Q: A tyrosine on a strand of antiterminator LoaP lies against two helices of this minibinder. What do substitutions in the binder reveal about the site around it?

Target sequence: MSWYVLYVETGQEEIVKCLIKKYFADLTIEVIVPKRKIREKRQGKLYEVSRLLFPGYVFLNTYMNIDIYYGLKKIPRCFRLLNSYKYKTDYLVDDVSHNTTSVFCTIEQKEIAPILQLLQQNETIGFSQIYKEDSEITVISGPLKGLEGIIKKIDKRKNRAKIELNFMGVIKLVDVGVEVLTRDS

Starting binder: GSAIERLVEQLEDDGIRDVAFIFRRGNNDQRLHILVEILKPVLSKAKLRRLQSIMEDHPDRFDSYFKGATTLEEEREALLRLLQDVAEVVNQ

Predicted starting complex, target first:
């Protein structure tokens, strides 16, 4: 089984996930819409909220084949399979040009592995507990444990860590939730 | 002629339509990612990072190329113009 990413209409990620599960109910398909918990201030109060990690994307873990590929194209608001873009080759001969059967591309392990570790077998990245003392950061527990190297900034006031993810060849900075502990606590 | 013309000529019909749909309905990240996927055979890593920077700073910079294109051939021509302009901008 391998991980793939679908481009979907922004705001329709959960609907597409439900449709995939319905349309392919008899197949081995794992479908997730990755999210992150953060705190946001609204009218002077802090609220825990879940935000999409990658708006417009749905993640699939499956044994991809041509039937699933074309079945996905029939799902409303599902645009395409990421990294499945293909060039024509000499596979098929036609009157105008050579055509090819495309090879399905998985997400590279170095890109998907940190994301899966952050999710900890959930769909939402939870809060991590950290100590910050001067310039030194120690992760005590939670999704960031073992991934300290992707932490670019801690916002102690907002209980956020800005982390760097490499996703489909593009570097992306996202906020995740942290609890910043002190030595006296 | 050019490397960009050969790229567009060799793209599958489904690919052309998907790019057009992404530029009409997609978000800025989706547009960037599909451009990076198409152009990585012909642009350096540094130029692709420059494209990312341009699109993050000016998310509407490339949003009009598929306006009015309704047939596959019109979408293919729009994609050609888009990719040529992207290549020109990142080479400056």
């Amino acid at each position: 089984m391998s991980w793939y990413v679908l481009y979907v209409e922004t705001g329709q990620e959960e609907i597409v996930k439900c449709l995939i599960k319905k349309y392919f109910a008899d197949l081995t398909i794992e479908v997730i819409v990755p999210k992150r918990k953060i705190r946001e201030k609204r009218q002077g109060k802090l609220y825990e909220v879940s935000r999409l990690l990658f708006p417009g994307y749905v993640f699939l873990n499956t044994y991809m084949n041509i039937d699933i590929y074309y079945g996905l194209k029939k799902i409303p608001r599902c645009f395409r399979l990421l990294n499945s873009y293909k060039y024509k080759t000499d596979y098929l001969v036609d009157d105008v040009s050579h055509n090819t059967t495309s090879v399905f591309c998985t997400i590279e392990q170095k890109e998907i592995a940190p994301i899966l570790q952050l999710l900890q077998q959930n769909e939402t990245i939870g809060f991590s507990q950290i100590y910050k003392e001067d310039s030194e950061i120690t992760v005590i527990s939670g999704p960031l444990k073992g991934l300290e190297g992707i932490i670019k900034k801690i916002d102690k006031r907002k209980n956020r860590a800005k982390i760097e993810l490499n996703f489909m060849g593009v570097i992306k900075l996202v906020d995740v939730g942290v609890e910043v502990l002190t030595r006296d606590s | 002629g050019s490397a960009i013309e050969r790229l567009v000529e060799q793209l599958e019909d489904d690919g052309i339509r998907d790019v057009a749909f992404i530029f009409r309905r997609g978000n800025n990240d989706q547009r960037l990612h599909i451009l990076v996927e198409i152009l990585k055979p012909v642009l350096s890593k540094a130029k692709l990072r420059r494209l990312q920077s341009i699109m993050e700073d000016h998310p509407d910079r490339f949003d009009s190329y598929f306006k009015g294109a309704t047939t596959l051939e019109e979408e293919r021509e729009a994609l050609l113009r888009l990719l040529q302009d992207v290549a020109e901008v990142v080479n400056q």

A: The structures and binding effects here are all computed predictions, not measurements. Each step modifies the current lead, the best design so far, and only improvements carry forward.

Q: Is p.Gln52Tyr a gain or a loss for binding?

A: A predicted loss. In binder helix 4, tyrosine keeps glutamine's contact with target Val170 and its hydrogen bond to the Ile171 backbone. Binder Ile38 loses target Tyr85, but the cause is unclear.

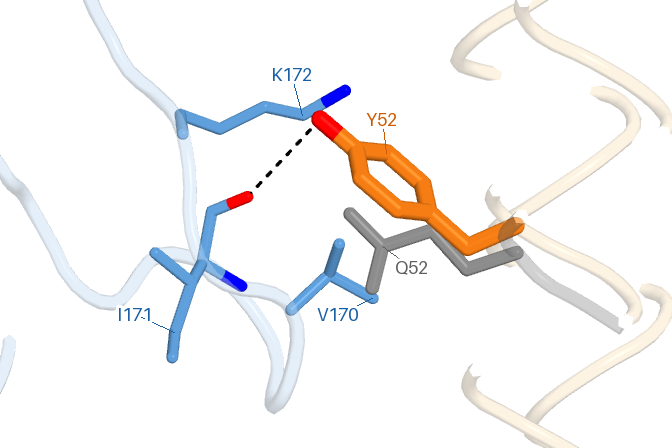
Substitution p.Gln52Tyr, old side chain gray and new orange, with target Val170, Ile171 and Lys172 in blue. Only one of the repeated predictions is pictured each time, with dashes for its possible hydrogen bonds; the description keeps to bonds found in a majority of the models.

Q: Describe how p.Ile34Val binds compared with the current lead.

A: It is predicted to bind more tightly and becomes the lead. This helix 3 residue stays against target Tyr7, loses its backbone hydrogen bond there, and trades Arg80 for Leu82. The smaller hydrophobic side chain may fit more comfortably.

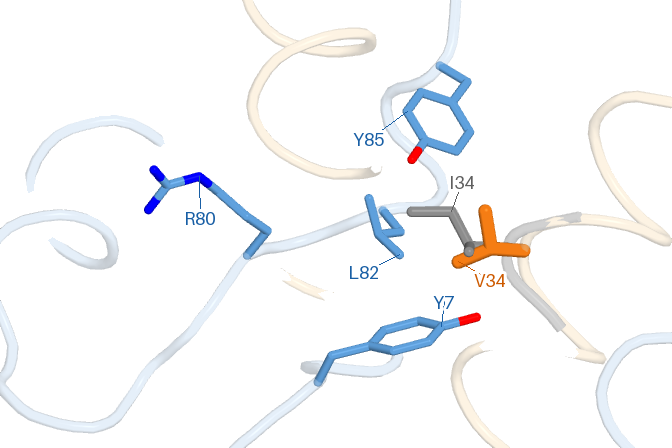
Substitution p.Ile34Val with target Tyr7, Arg80 and Leu82.

Q: Does binding get worse or better with p.Leu11Glu plus p.Gln30Ile?

A: Far worse, as modelled. Binder loop residue 11 loses its faint contact with target Lys86 and Lys88. In helix 3, Ile30 still meets target Tyr7 and Tyr57 but cannot make glutamine's hydrogen bonds to the Val8 and Gly56 backbones. The binder shifts, and either substitution could be responsible.

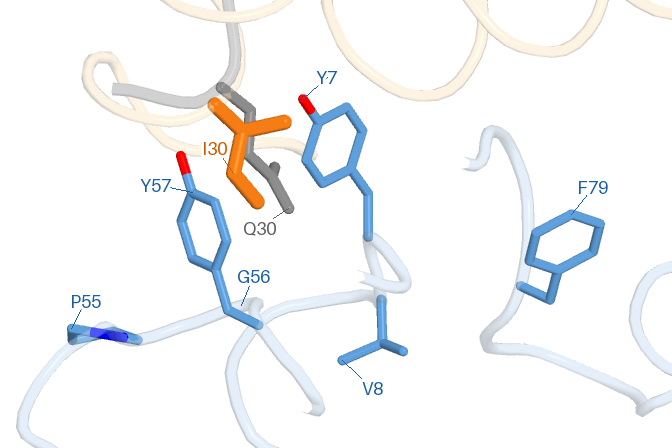
Substitution p.Gln30Ile with target Tyr7, Val8, Gly56 and Tyr57.

Q: Is p.Gln10Met a gain or a loss?

A: A large predicted loss. In helix 1, methionine keeps the contact with target Tyr87 and the backbone bond to Lys88, and adds Tyr91. These contacts do not explain the drop.

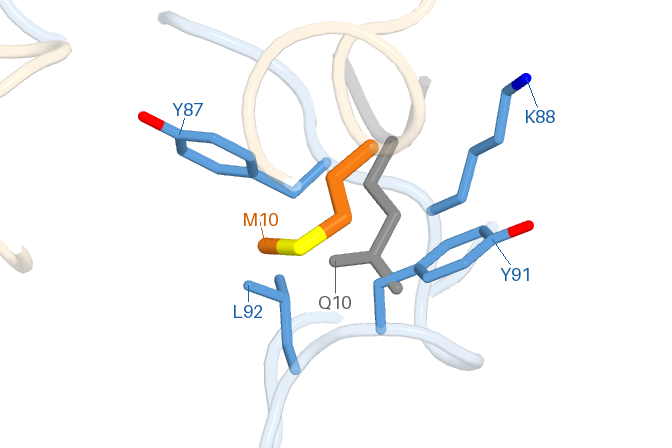
Substitution p.Gln10Met with target Tyr87, Lys88 and Tyr91.

Q: How does p.Gln30Gly with p.Glu37Tyr compare with the lead?

A: It is expected to bind far more weakly, and no reliable arrangement of the complex emerges. Glycine removes the side chain that bonds to the target backbone, while tyrosine replaces a helix 3 glutamate that only grazes target Tyr85. Their effects cannot be separated.

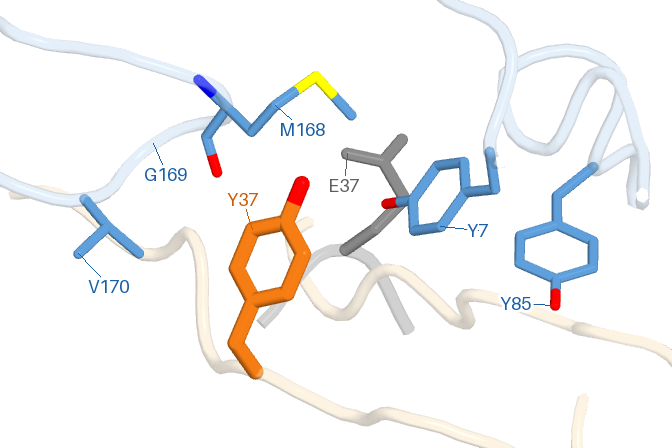
Substitution p.Glu37Tyr, overlaid on the earlier design's pose, with target Tyr7, Tyr85 and Met168.

Q: Is binding worse or better with p.Gln10Asn plus p.Asp14Asn?

A: Worse, by prediction. Binder Asn10 keeps the backbone bond to target Lys88 but touches Tyr91 instead of Tyr87. In helix 2, neutral Asn14 loses aspartate's salt bridge to target Lys73. Either change may matter.

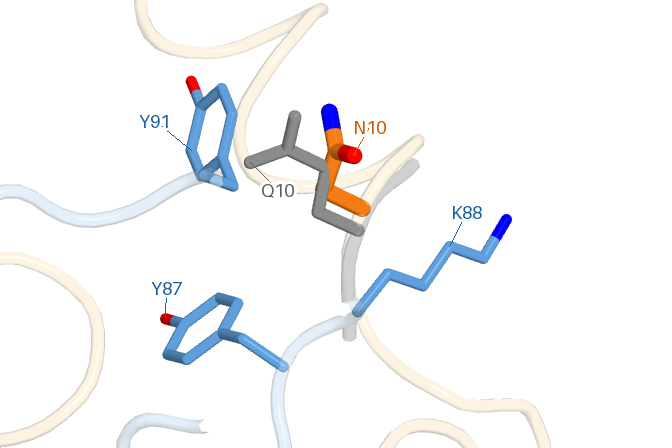
Substitution p.Gln10Asn with target Tyr87, Lys88 and Tyr91.

Q: Would you call p.Gln52Ile a gain or a loss?

A: A computed loss. Isoleucine still rests on target Val170 but gives up the hydrogen bond to Ile171. Tyrosine keeps that bond and also falls behind, so glutamine's shape may count alongside its polarity.

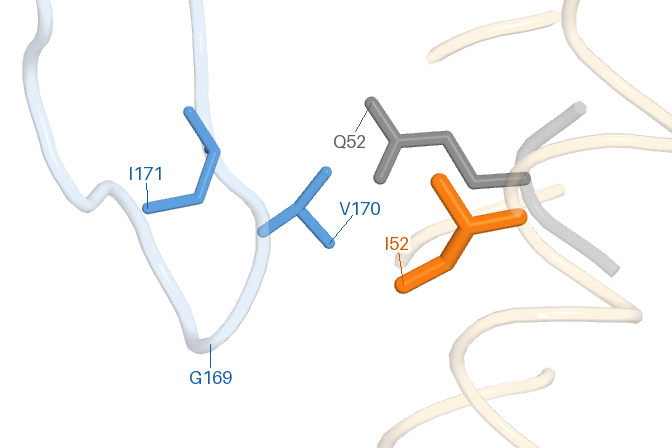
Substitution p.Gln52Ile with target Val170 and Ile171.

Q: Describe how p.Gln30Thr binds relative to the lead.

A: Far more weakly, the prediction says, with no dependable placement on the target. Threonine is polar, but probably too short to reach the backbones of target Val8 and Gly56 as glutamine does.

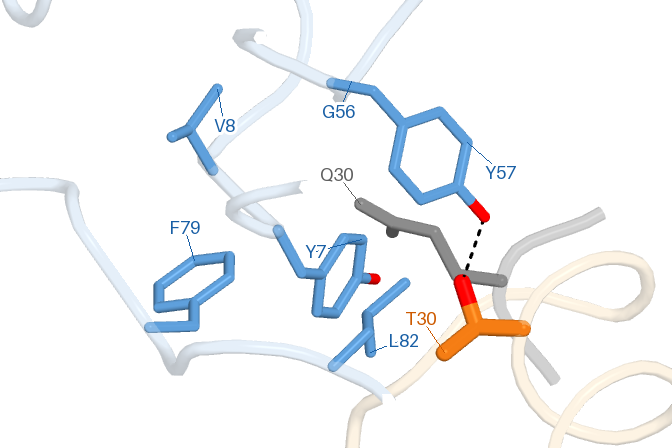
Substitution p.Gln30Thr with target Tyr7, Val8, Gly56 and Tyr57.

Q: Does p.Leu11Arg make binding worse or better?

A: Much worse, as computed. Leucine only brushes target Lys86 and Lys88, yet arginine finds no stable partner, the binder shifts, and its Glu9 and Glu12 lose backbone bonds to those lysines. Leucine may help position the loop.

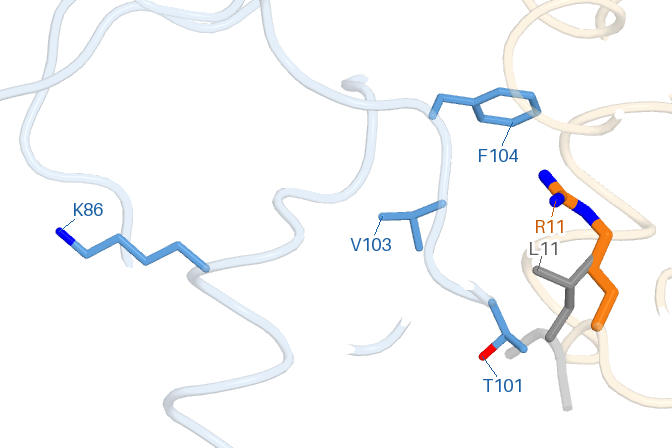
Substitution p.Leu11Arg with target Lys86, Val103 and Phe104.

Q: Is p.Asp18Gln a gain or a loss, in your view?

A: A predicted loss. This helix 2 residue still touches target Arg80 but exchanges their salt bridge for a hydrogen bond to the Leu81 backbone. Binder helix 1 also loses its backbone bonds to target Lys88. Negative charge seems useful here.

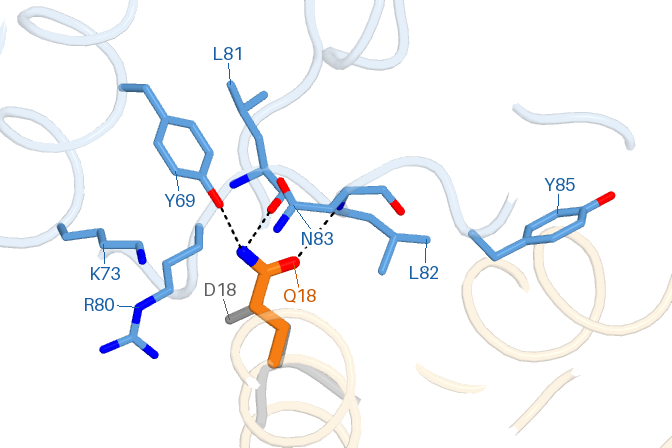
Substitution p.Asp18Gln with target Lys73, Arg80 and Leu81.

Q: How does p.Ile22Leu compare with the current lead?

A: Its modelled binding is far weaker. Both side chains lie against target Tyr7 and Phe79 from helix 2, so the contacts offer no explanation. Isoleucine's branching may simply fit those rings better.

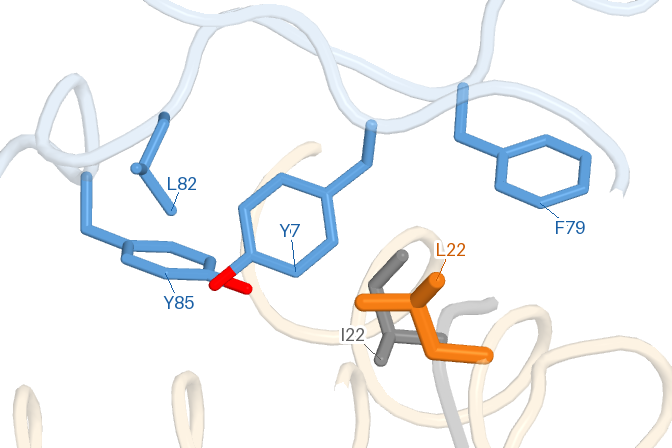
Substitution p.Ile22Leu with target Tyr7 and Phe79.

Q: Is binding worse or better with p.Glu12Arg?

A: Most likely neither: predicted binding is about the same, and the lead stays. This loop residue gives up its backbone bond to target Lys86 and its contacts with Lys86 and Tyr91. Meeting Lys88 instead may compensate.

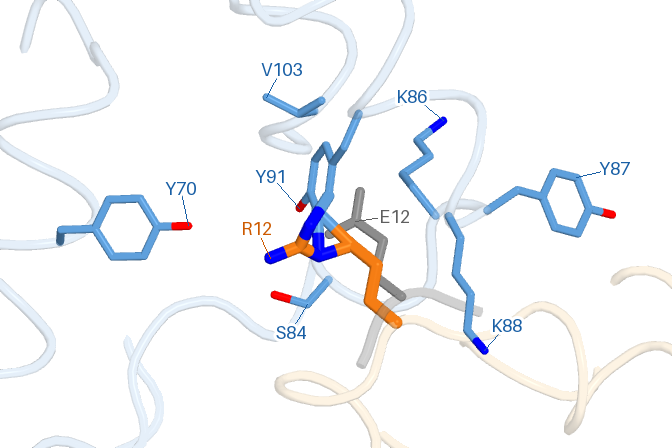
Substitution p.Glu12Arg with target Lys86, Lys88 and Tyr91.

Q: Is the step pairing p.Glu12Ser with p.Gly15Tyr a gain or a loss?

A: A predicted gain, and both carry forward. Binder Ser12 keeps the backbone bond to target Lys86 and adds a hydrogen bond to the Tyr85 backbone. In helix 2, Tyr15 loses glycine's backbone bond to target Tyr85 but lies against Arg80 and Lys86, whose long side chains suit an aromatic ring. The salt bridge to target Lys73 passes from binder Asp14 to Asp18. Neither substitution can be credited alone.

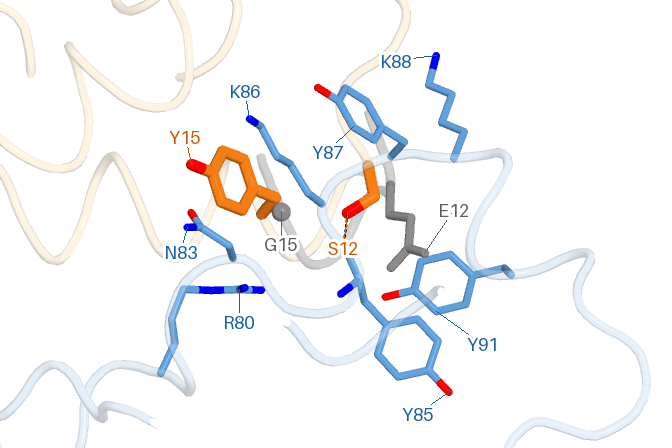
Substitutions p.Glu12Ser and p.Gly15Tyr with target Arg80, Tyr85 and Lys86.

Q: Describe binding with p.Leu11Met plus p.Gln30Val.

A: It is predicted to be far weaker than the lead's. Binder Met11 only skims target Lys86 and Tyr87, where leucine now sits firmly. Val30 cannot supply the bonds to target Val8 and Gly56, and binder Ile22 and Arg25 lose target Phe79. Both substitutions may contribute.

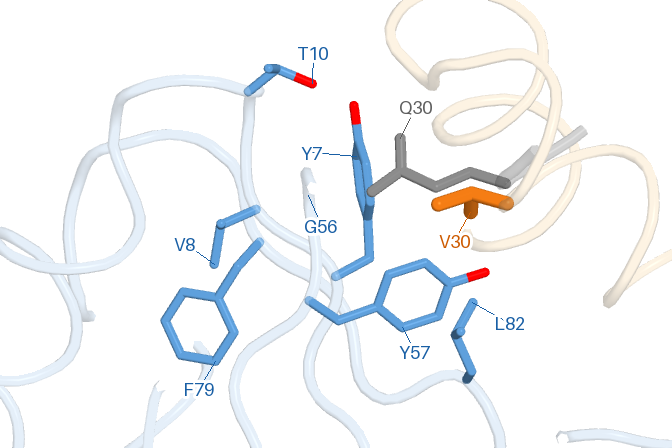
Substitution p.Gln30Val with target Tyr7, Val8, Gly56 and Tyr57.

Q: Does binding get worse or better with p.Phe21Glu?

A: Better, as modelled, making this the current lead. Like phenylalanine, glutamate touches target Phe79 from helix 2. Binder Val34 and Glu37 gain hydrogen bonds to target Tyr7, though Glu37 loses a salt bridge to target Lys86. The benefit may be indirect.

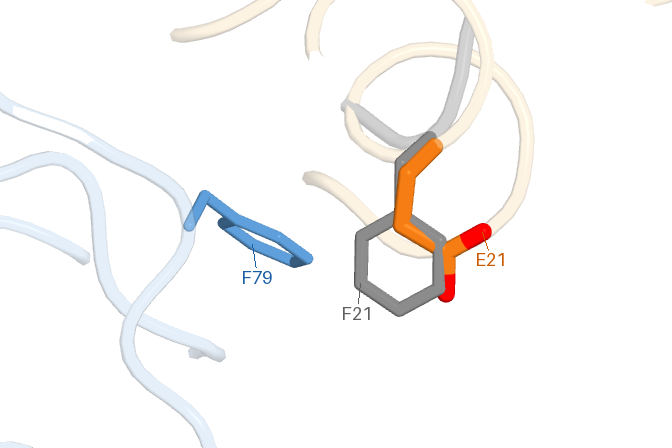
Substitution p.Phe21Glu with target Phe79.

Q: Is p.Gln30Arg a gain or a loss?

A: A large predicted loss, leaving no trustworthy model of the complex. Glutamine nestles against target Tyr7 and Tyr57 while bonding to Val8 and Gly56. The longer, charged arginine probably cannot match that fit.

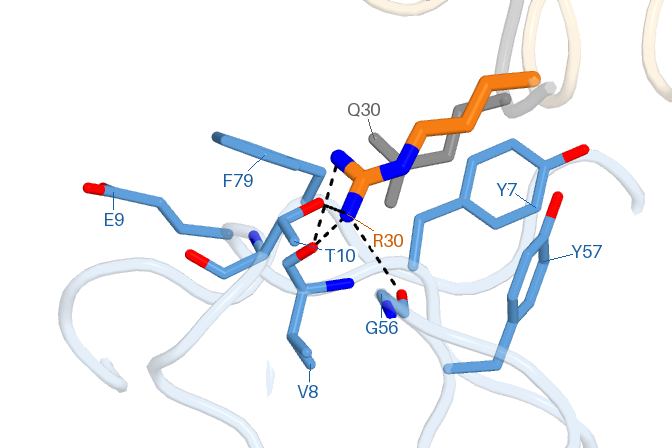
Substitution p.Gln30Arg with target Tyr7, Val8, Gly56 and Tyr57.

Q: Which design is best overall?

A: The one carrying p.Glu12Ser, p.Gly15Tyr, p.Phe21Glu and p.Ile34Val, predicted to bind far better than the start, with a confidently modelled interface.

Final binder: GSAIERLVEQLSDDYIRDVAEIFRRGNNDQRLHVLVEILKPVLSKAKLRRLQSIMEDHPDRFDSYFKGATTLEEEREALLRLLQDVAEVVNQ

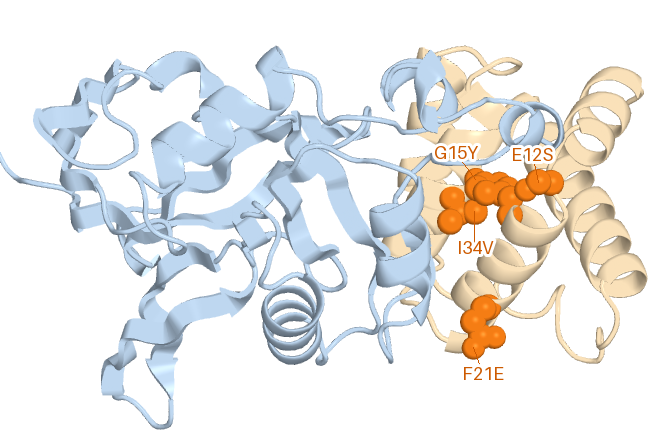
The whole final complex, target pale blue and binder pale orange, with side chains that differ from the start as orange spheres.

Q: What does this target want from a binder?

A: The predictions favor glutamine at binder position 30, reaching past target Tyr7 and Tyr57 to bond with the backbone. Around it, they favor closely matched hydrophobic side chains, Ile22 and Val34, against target Tyr7. They also favor acidic Asp18 facing target Lys73 and Arg80, and Gln52 bonding to target Ile171.

Along the target's Tyr85 to Lys88 stretch, they prefer binder Gln10 and Leu11, with small, polar Ser12 and aromatic Tyr15 as a pair. Position 21 needs no ring, since glutamate does better beside target Phe79.

They argue against replacing Gln30, putting a charge at position 11 or neutralizing Asp18. Even leucine for Ile22 is costly, so keeping the same contacts does not guarantee the same predicted binding.